A leucine on a helix of the target, covered by several antibody side chains at once, was the landmark of this binding site. Around it lay hydrophobic strand residues bordered by glutamates and lysines. The target was a BRCT domain-containing protein from Limosilactobacillus fermentum, and the binder was an antibody Fv.

Target sequence: MKRTGLQLLAFSNEIVLFTGTLTGYTRSEAQQLVLTAGGRVLNYCSSTVTLLVVGVIDKGLFEPPTTHKLTWALTHEIKLIGEAEFKQLIQNS

Starting binder: VH: QVQLQESGPGLVKPSETLSLTCTVSGGYDGIYRWSWIRQPPGKGLEWIGYIFSDDVTHYNPSLKSRVTISVDTAKNQFSLNLNSVTAADTAVYYCARLPLRVFFILPSDPDPNVWGQGTPVTVSS VL: DIVMTQSPLSLPVTPGEPASMSCRSSQSSSYFSGISYLDWYLQKPGQSPQLLIYLVSNRASGVSDRFSGSGSGTNFTLKISRVEAEDVGVYYCMQDGEFTFTFGPGTKVDIK

Computed backbone of the complex, before any changes:
């Protein structure tokens, strides 16, 4: 298949972790899109993660306004993108 | 409506610790970077650091050895301690609620950026 | 280490005329995503800074459509289509690196 624009480069060399709920994708769909765009996926925090994709984070009435993955990523200076950036990278040109 | 107010002494002696508190009132729910920024007289803005949670702080590398930011969730406050001050630390100090970069576009919060009015601090004998 | 520069540092303006100012970053903020995390703030005399433009070109809530932002990579521009007296103040660009913020030195806009 011919390489077309930035879509394959968008996640080349990225190891992607997801947290929160994406409004436009199921987790399985989002993960498959990463794989198709040249990336890898994980389901847990690891020093090999290069990118955290952050969706909507529900706050419980008595819960902290964060997720374990989000707090971990901020502590370890893991690159973050939101759903808008994720969508732009997937739908690039 | 979220409001932030800085408080603390306006005069600090050299070599002592500058301590400021930011009190948050109104809707403080959400996922934000609770930040301190300063502005020396007649000069530009300098980011000092932020706290996201008790376990997550990030500081301007030029100040990191002297700065601590902490939170008291029971009082809806976050605080700045800057050790070993000199005349170069004279500035107006602002606290600010800044969204995480990834949440900048969330439609549920039309005013994600909120700043306090600033509090002047002079470092002088 | 990111260094931000702004030009001009002082910008005298005439009400009703357009105005333009630039911001340059020593390092691109869009290194993989194609999205630049560059914001503009206005600090009016005696006031706290207020967000004007976010993500290069998006106006913050309540900001007049006389303001527009543009640019990519390391070079960014803020334009005012018709200057008004209330536009006086210092305009700062700021690059949001997620874990650090870097402000430019500011462009001071004054009425002639």
């Amino acid at each position: 298949m011919k390489r077309t624009g930035l879509q394959l480069l968008a996640f080349s060399n990225e190891i992607v972790l997801f947290t929160g709920t994406l409004t436009g994708y199921t987790r399985s769909e989002a993960q498959q899109l990463v794989l198709t765009a040249g990336g890898r996926v994980l389901n847990y925090c690891s020093s090999t993660v290069t990118l955290l994709v952050v969706g909507v984070i529900d706050k419980g009435l008595f819960e902290p306004p964060t997720t374990h993955k989000l707090t971990w990523a901020l502590t370890h200076e893991i690159k973050l993108i939101g759903e808008a950036e994720f969508k732009q990278l997937i739908q690039n040109s | 409506q979220v409001q932030l107010q800085e408080s603390g002494p306006g005069l600090v002696k050299p070599s002592e610790t500058l301590s400021l508190t930011c009190t948050v009132s109104g809707g403080y729910d959400g996922i934000y970077r609770w930040s301190w920024i300063r502005q020396p007289p007649g000069k530009g803005l300098e980011w000092i650091g932020y706290i996201f949670s008790d376990d997550v702080t990030h500081y301007n590398p030029s100040l990191k050895s002297r700065v601590t930011i902490s939170v008291d969730t029971a009082k809806n406050q976050f605080s700045l301690n800057l050790n070993s001050v000199t005349a170069a630390d004279t500035a107006v100090y602002y606290c600010a609620r800044l969204p995480l970069r990834v949440f900048f576009i969330l439609p549920s919060d039309p005013d994600p950026n909120v700043w306090g009015q600033g509090t002047p601090v002079t470092v002088s004998s | 280490d990111i260094v931000m520069t702004q030009s001009p540092l002082s910008l005298p303006v005439t009400p009703g005329e357009p105005a333009s100012m630039s911001c340059r970053s020593s390092q691109s903020s869009s290194y993989f995503s194609g999205i630049s995390y560059l914001d503009w703030y206005l600090q009016k005399p005696g006031q706290s800074p207020q967000l004007l433009i976010y993500l290069v070109s998006n106006r913050a809530s309540g900001v007049s459509d006389r303001f527009s932002g543009s640019g990519s990579g390391t070079n960014f521009t803020l334009k005012i289509s018709r200057v008004e007296a209330e536009d006086v103040g210092v305009y700062y660009c700021m690059q949001d690196g997620e874990f650090t913020f870097t402000f430019g030195p500011g462009t001071k806009v004054d009425i002639k």

All structures and effects on binding were computed, and none was tested by experiment. Numbering runs sequentially along each chain rather than by an antibody scheme. Binder residues are marked heavy or light; unmarked residues are the target's. Each variant was compared with the baseline, the best design up to that point.

The first variant changed S to Y at heavy position 53 and V to E at heavy 56. The serine had grazed T71, and the valine had rested on L74. Predicted recognition of the target was poorer, and no reliable pose emerged. A charge beside L74 or the bulky tyrosine may have been responsible.

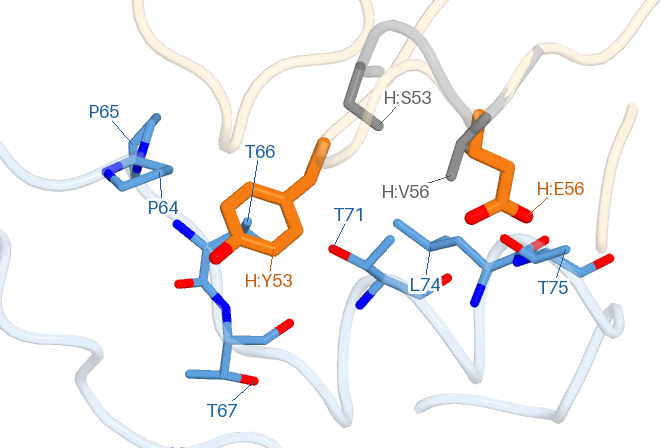
Heavy S53Y and V56E laid onto the earlier pose near T71 and L74, with old side chains gray, new ones orange and target residues blue. Here and below, any dashes link polar atoms that lie close in one sampled model; the description keeps to bonds found in a majority of the models.

Next came F to M at light 32, which had contacted L51, I81 and L89, and E to L at light 98, which had touched L80 and hydrogen-bonded to its backbone. The modeled complex was about as stable, so the baseline stayed. The methionine reached F11, E14, L51 and L89, and the leucine met K79 and L80. New contacts, including a bond from light S33 to E85, perhaps offset the lost one.

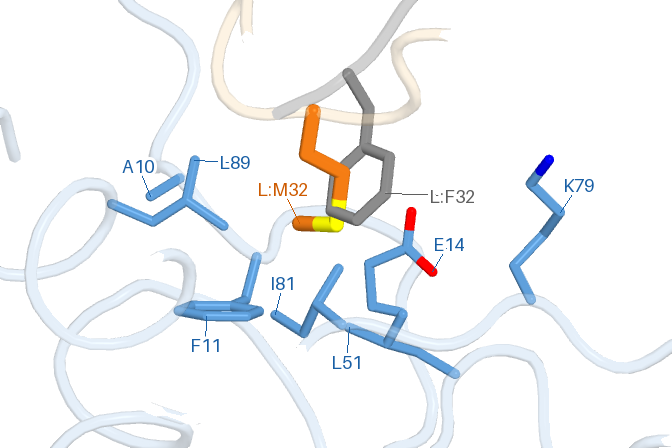
Light F32M among F11, E14, L51 and L89.

Replacing F with S at heavy 103, a contact for V54 and I57, was paired with E to G at light 98, beside L80. This variant lost predicted affinity. Neither small residue held a steady contact and the pose shifted, probably because two hydrophobic patches had lost their partners.

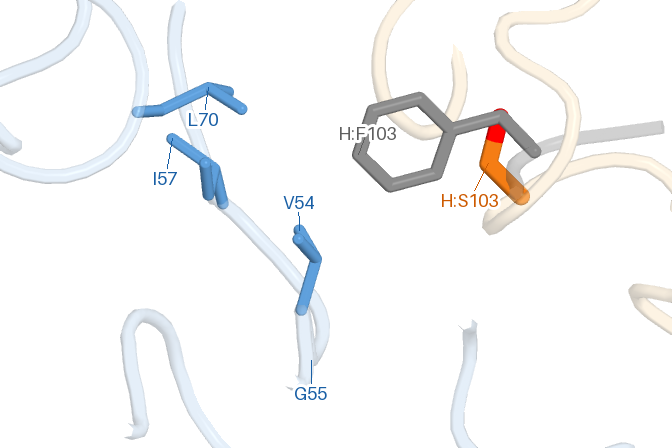
Heavy F103S near V54 and I57.

Another variant changed I to L at heavy 31, D to E at heavy 55 and F to L at heavy 103. The old residues had lain against I57 and P65, near T75, and against V54 and I57, respectively. Against the baseline, it likely lost in predicted binding. Its placement was uncertain, leaving no contacts to explain the cost of such conservative replacements.

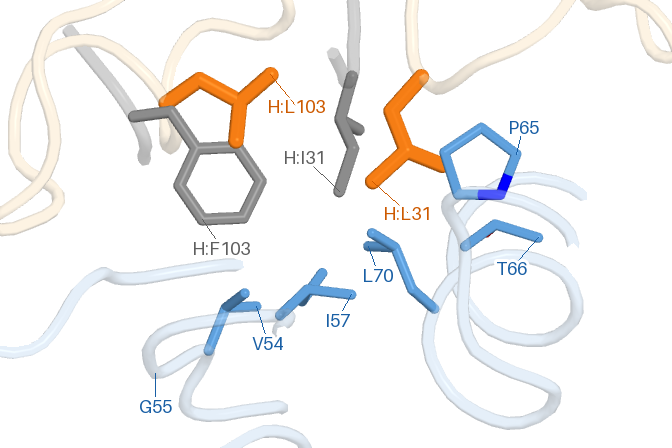
Heavy I31L and F103L near V54, I57 and P65.

G to A at heavy 30, I to T at heavy 31 and L to Q at heavy 100 followed. The glycine had skimmed P65, the isoleucine had met I57 and P65, and the leucine had covered L70 and L74. Binding was predicted to be looser, with no dependable pose. Polar groups presumably suited these nonpolar surfaces poorly.

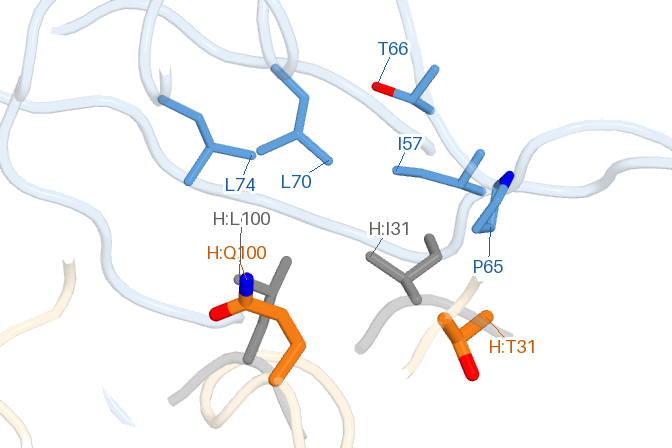
Heavy I31T and L100Q near I57, P65, L70 and L74.

F to L was then made at both heavy 103, over V54 and I57, and light 32, over L51, I81 and L89. Predicted recognition was better, and this became the baseline. Heavy L103 kept V54, light L32 touched E14 and L89, and light S33 gained a hydrogen bond to E85. The smaller, still hydrophobic side chains may have let the light loop settle against E85.

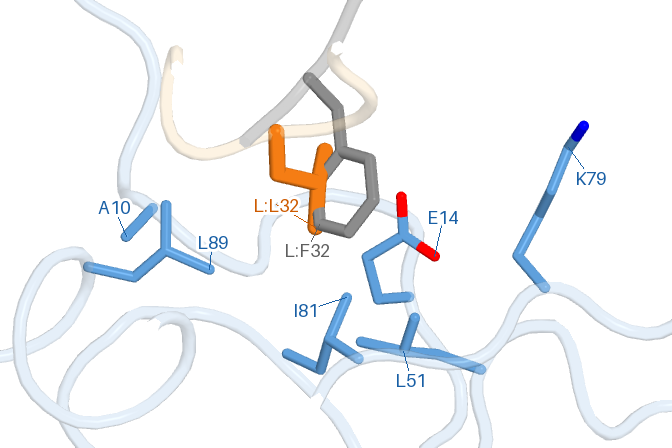
Light F32L near E14, L51, I81 and L89.

The next variant changed V to F at heavy 56, L to W at heavy 100 and L to I at light 32. The heavy residues had shared L74, with heavy L100 also on L70, while light L32 had met E14 and L89. The modeled complex was greatly destabilized. The phenylalanine found no steady partner, the tryptophan moved to L80, and the isoleucine to K79 and I81. In the shifted pose, heavy H58 lost its bond to the L74 backbone, and heavy D29 traded its salt bridge with K59 for a place near the like-charged D58. Crowding around L74 was a plausible cause.

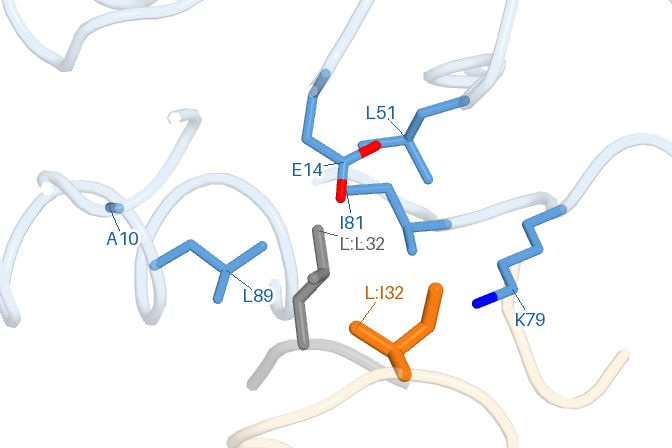
Light L32I near E14, K79, I81 and L89.

S to N at heavy 53, at the edge of T71, was combined with I to L at heavy 105, which had lacked a steady contact. The variant gained predicted affinity, and both replacements were kept. The asparagine hydrogen-bonded to T71, heavy V56 also reached T71, and the leucine brushed A84. The amide's reach offered a likely, though not isolated, explanation.

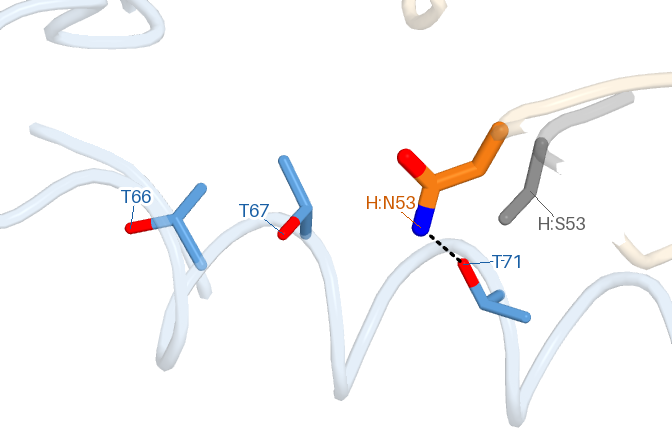
Heavy S53N beside T67 and T71.

Three heavy replacements followed: N to Q at 53, H to I at 58 and V to Q at 102. The asparagine had bonded to T71, the histidine had bonded to the L74 backbone and touched E77, and the valine had nestled among V54, L80, I81 and G82. This variant fell far behind the baseline in predicted binding, and could not be placed reliably. Isoleucine cannot make the histidine's bond, and glutamine probably suited the valine's hydrophobic surroundings poorly.

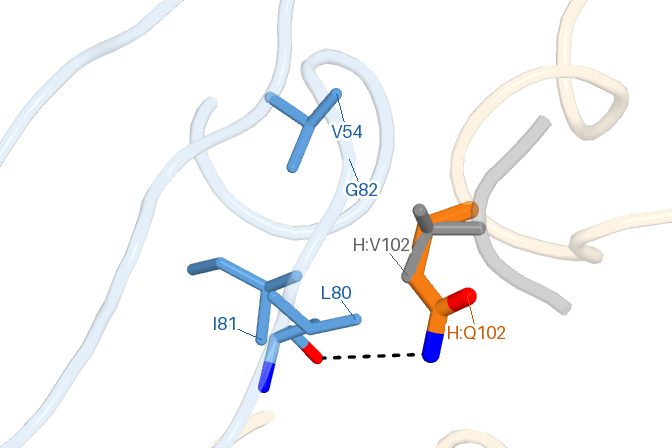
Heavy V102Q near V54, L80, I81 and G82.

N to T at heavy 53, the partner of T71, accompanied Y to W at light 31, which had bonded to E14 and lain against L51 and K79. Binding was expected to be looser. The threonine only grazed T71, and the tryptophan met K79 and I81 without bonding to E14. Losing both hydrogen bonds, along with the heavy D29 salt bridge, could explain the result.

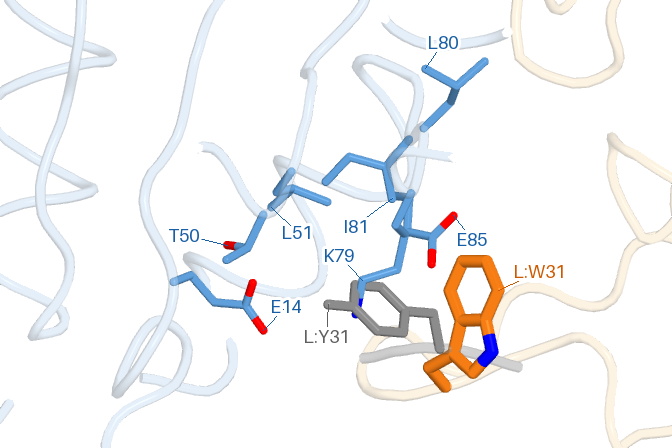
Light Y31W near E14, L51, K79 and I81.

Y to R at heavy 32 was tried with S to D at light 33 and I to V at light 35. The tyrosine had brushed K59. The serine had bonded to E85, bonded through its backbone to Q88 and touched L89, while the isoleucine had leaned on E85. Predicted recognition was much poorer, and the pose was unresolved. Aspartate near E85 and arginine near K59 may each have been repelled.

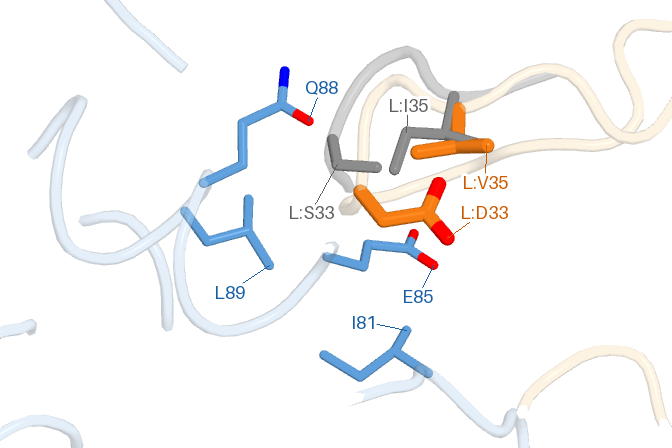
Light S33D and I35V laid onto the earlier pose near E85, Q88 and L89.

The next replacements were I to L at heavy 31, L to Q at heavy 105 and Y to R at light 31. The heavy residues had made marginal contacts, the first with T67 and L70 and the second with A84; the tyrosine had engaged E14, L51 and K79. The modeled complex was stabilized, giving a new baseline. Heavy L31 met I57 and K59. Heavy Q105 lay along G82, A84 and E85 and bonded to E85, while light R31 formed a salt bridge with E85 and bonded to the L80 backbone. Complementing the glutamate probably helped.

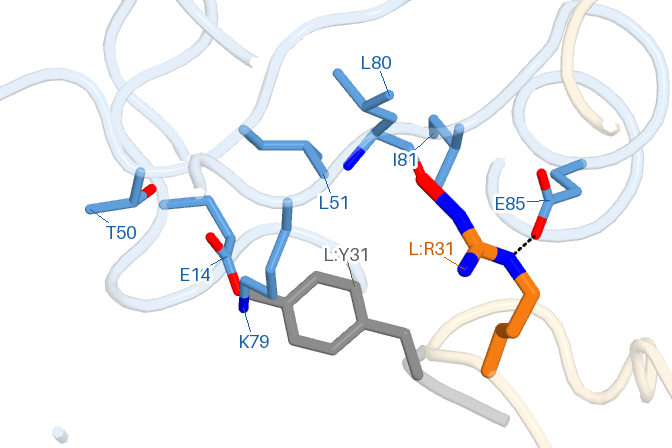
Light Y31R near E14, L80 and E85.

Those positions changed again: L to E at heavy 31, beside I57 and K59, and Q to W at heavy 105 and R to L at light 31, both partners of E85. The variant lost predicted affinity. The glutamate only skimmed I57 and T67, the tryptophan kept just A84, and the leucine scarcely reached E85. Removing two polar links to E85 was a likely cost.

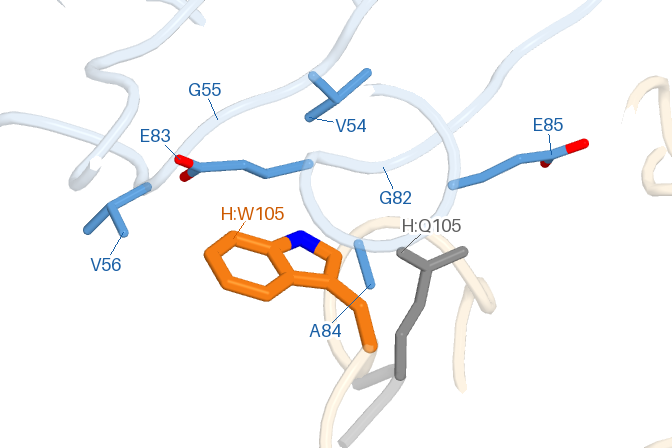
Heavy Q105W near G82, A84 and E85.

D to E at heavy 29, L to Q at heavy 100 and R to F at light 31 altered the partners of K59, of L70 and L74, and of L80 and E85, respectively. The variant was predicted to bind less well than the baseline. The glutamate preserved the K59 salt bridge, but the glutamine only brushed L74 and L80, and the phenylalanine turned to L51, K79 and I81. Weaker helix packing and the lost E85 salt bridge may both have mattered.

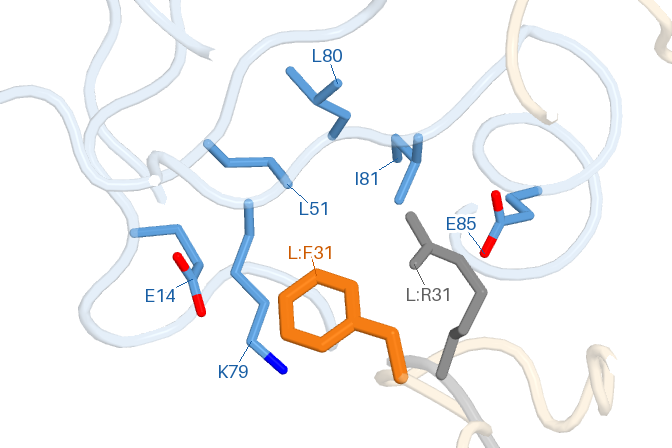
Light R31F near L51, K79, I81 and E85.

F to K at heavy 104, Q to L at heavy 105 and E to H at light 98 came next. The phenylalanine had held no steady contact, the glutamine had engaged G82, A84 and E85, and the glutamate by now only grazed L80. Binding was predicted to be tighter, and all three were kept. Heavy K104 rested on target V56 and bonded backbone to backbone with I57. Heavy L105 met I57, heavy L106 reached target V56, and light H98 lay against L80. Pairing of the heavy CDR3 loop with the strand's edge apparently outweighed the loss of light R31's bonds to E85 and L80.

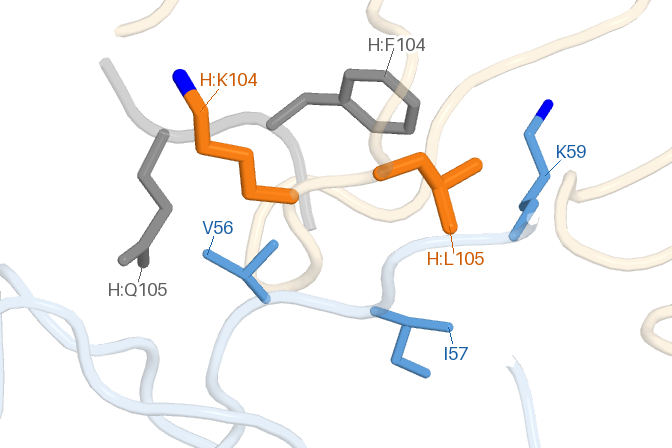
Heavy Q105L and F104K near target V56, I57 and K59, with the old binder laid onto the new pose.

L to G at heavy 31 removed a contact with T67. It came with L to F at heavy 106, which had touched target V56 and D58 and made backbone bonds with I57 and K59. Predicted recognition was poorer. The glycine held no steady contact; the phenylalanine kept D58 and the backbone bonds but lost target V56. Reduced packing at either position could have been responsible.

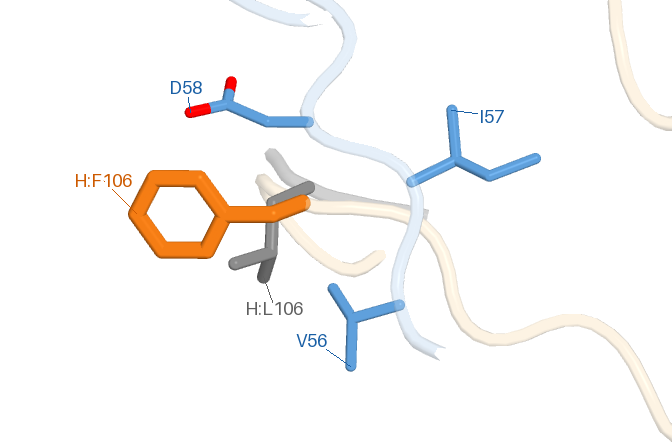
Heavy L106F beside target V56, I57 and D58.

The best design was therefore the baseline that introduced heavy K104. It carried heavy L31, N53, L103, K104 and L105 and light R31, L32 and H98. Its interface was modeled confidently, and its predicted binding was far better than at the start.

Final binder: VH: QVQLQESGPGLVKPSETLSLTCTVSGGYDGLYRWSWIRQPPGKGLEWIGYIFNDDVTHYNPSLKSRVTISVDTAKNQFSLNLNSVTAADTAVYYCARLPLRVLKLLPSDPDPNVWGQGTPVTVSS VL: DIVMTQSPLSLPVTPGEPASMSCRSSQSSSRLSGISYLDWYLQKPGQSPQLLIYLVSNRASGVSDRFSGSGSGTNFTLKISRVEAEDVGVYYCMQDGHFTFTFGPGTKVDIK

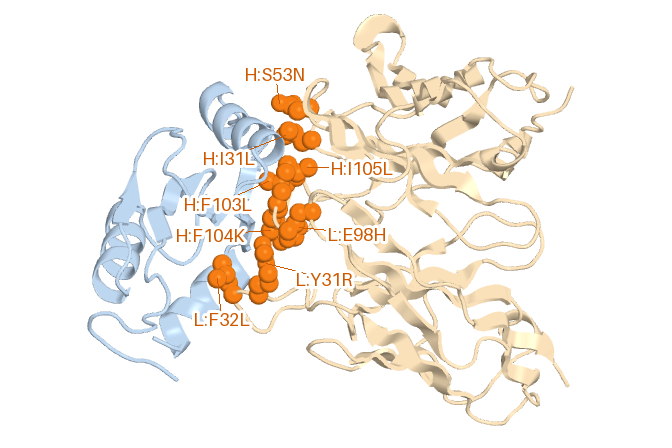
The final complex, with the target pale blue, the binder pale orange and side chains differing from the start as orange spheres.

The predictions favored hydrophobic cover for L70 and L74, from heavy F52 and the moderately sized heavy V56 and L100, with heavy H58 bonding to the L74 backbone. They favored aliphatic residues at heavy 102 and 103 over V54 and its neighbors, and at light 32 against L51 and L89. Along target V56 to K59, they favored backbone pairing with heavy 104 and 106, leucines at heavy 105 and 106, and an acid at heavy 29 for K59. E85 was suited by hydrogen-bond donors, finally light S33 and Y37; heavy N53 and light R31 arrived with gains, but their bonds did not persist. Since replacements always came in groups, the cautions remained inferences: avoid added bulk or polarity over L74, polar residues at heavy 102 and 103, and like charges beside E85 or K59.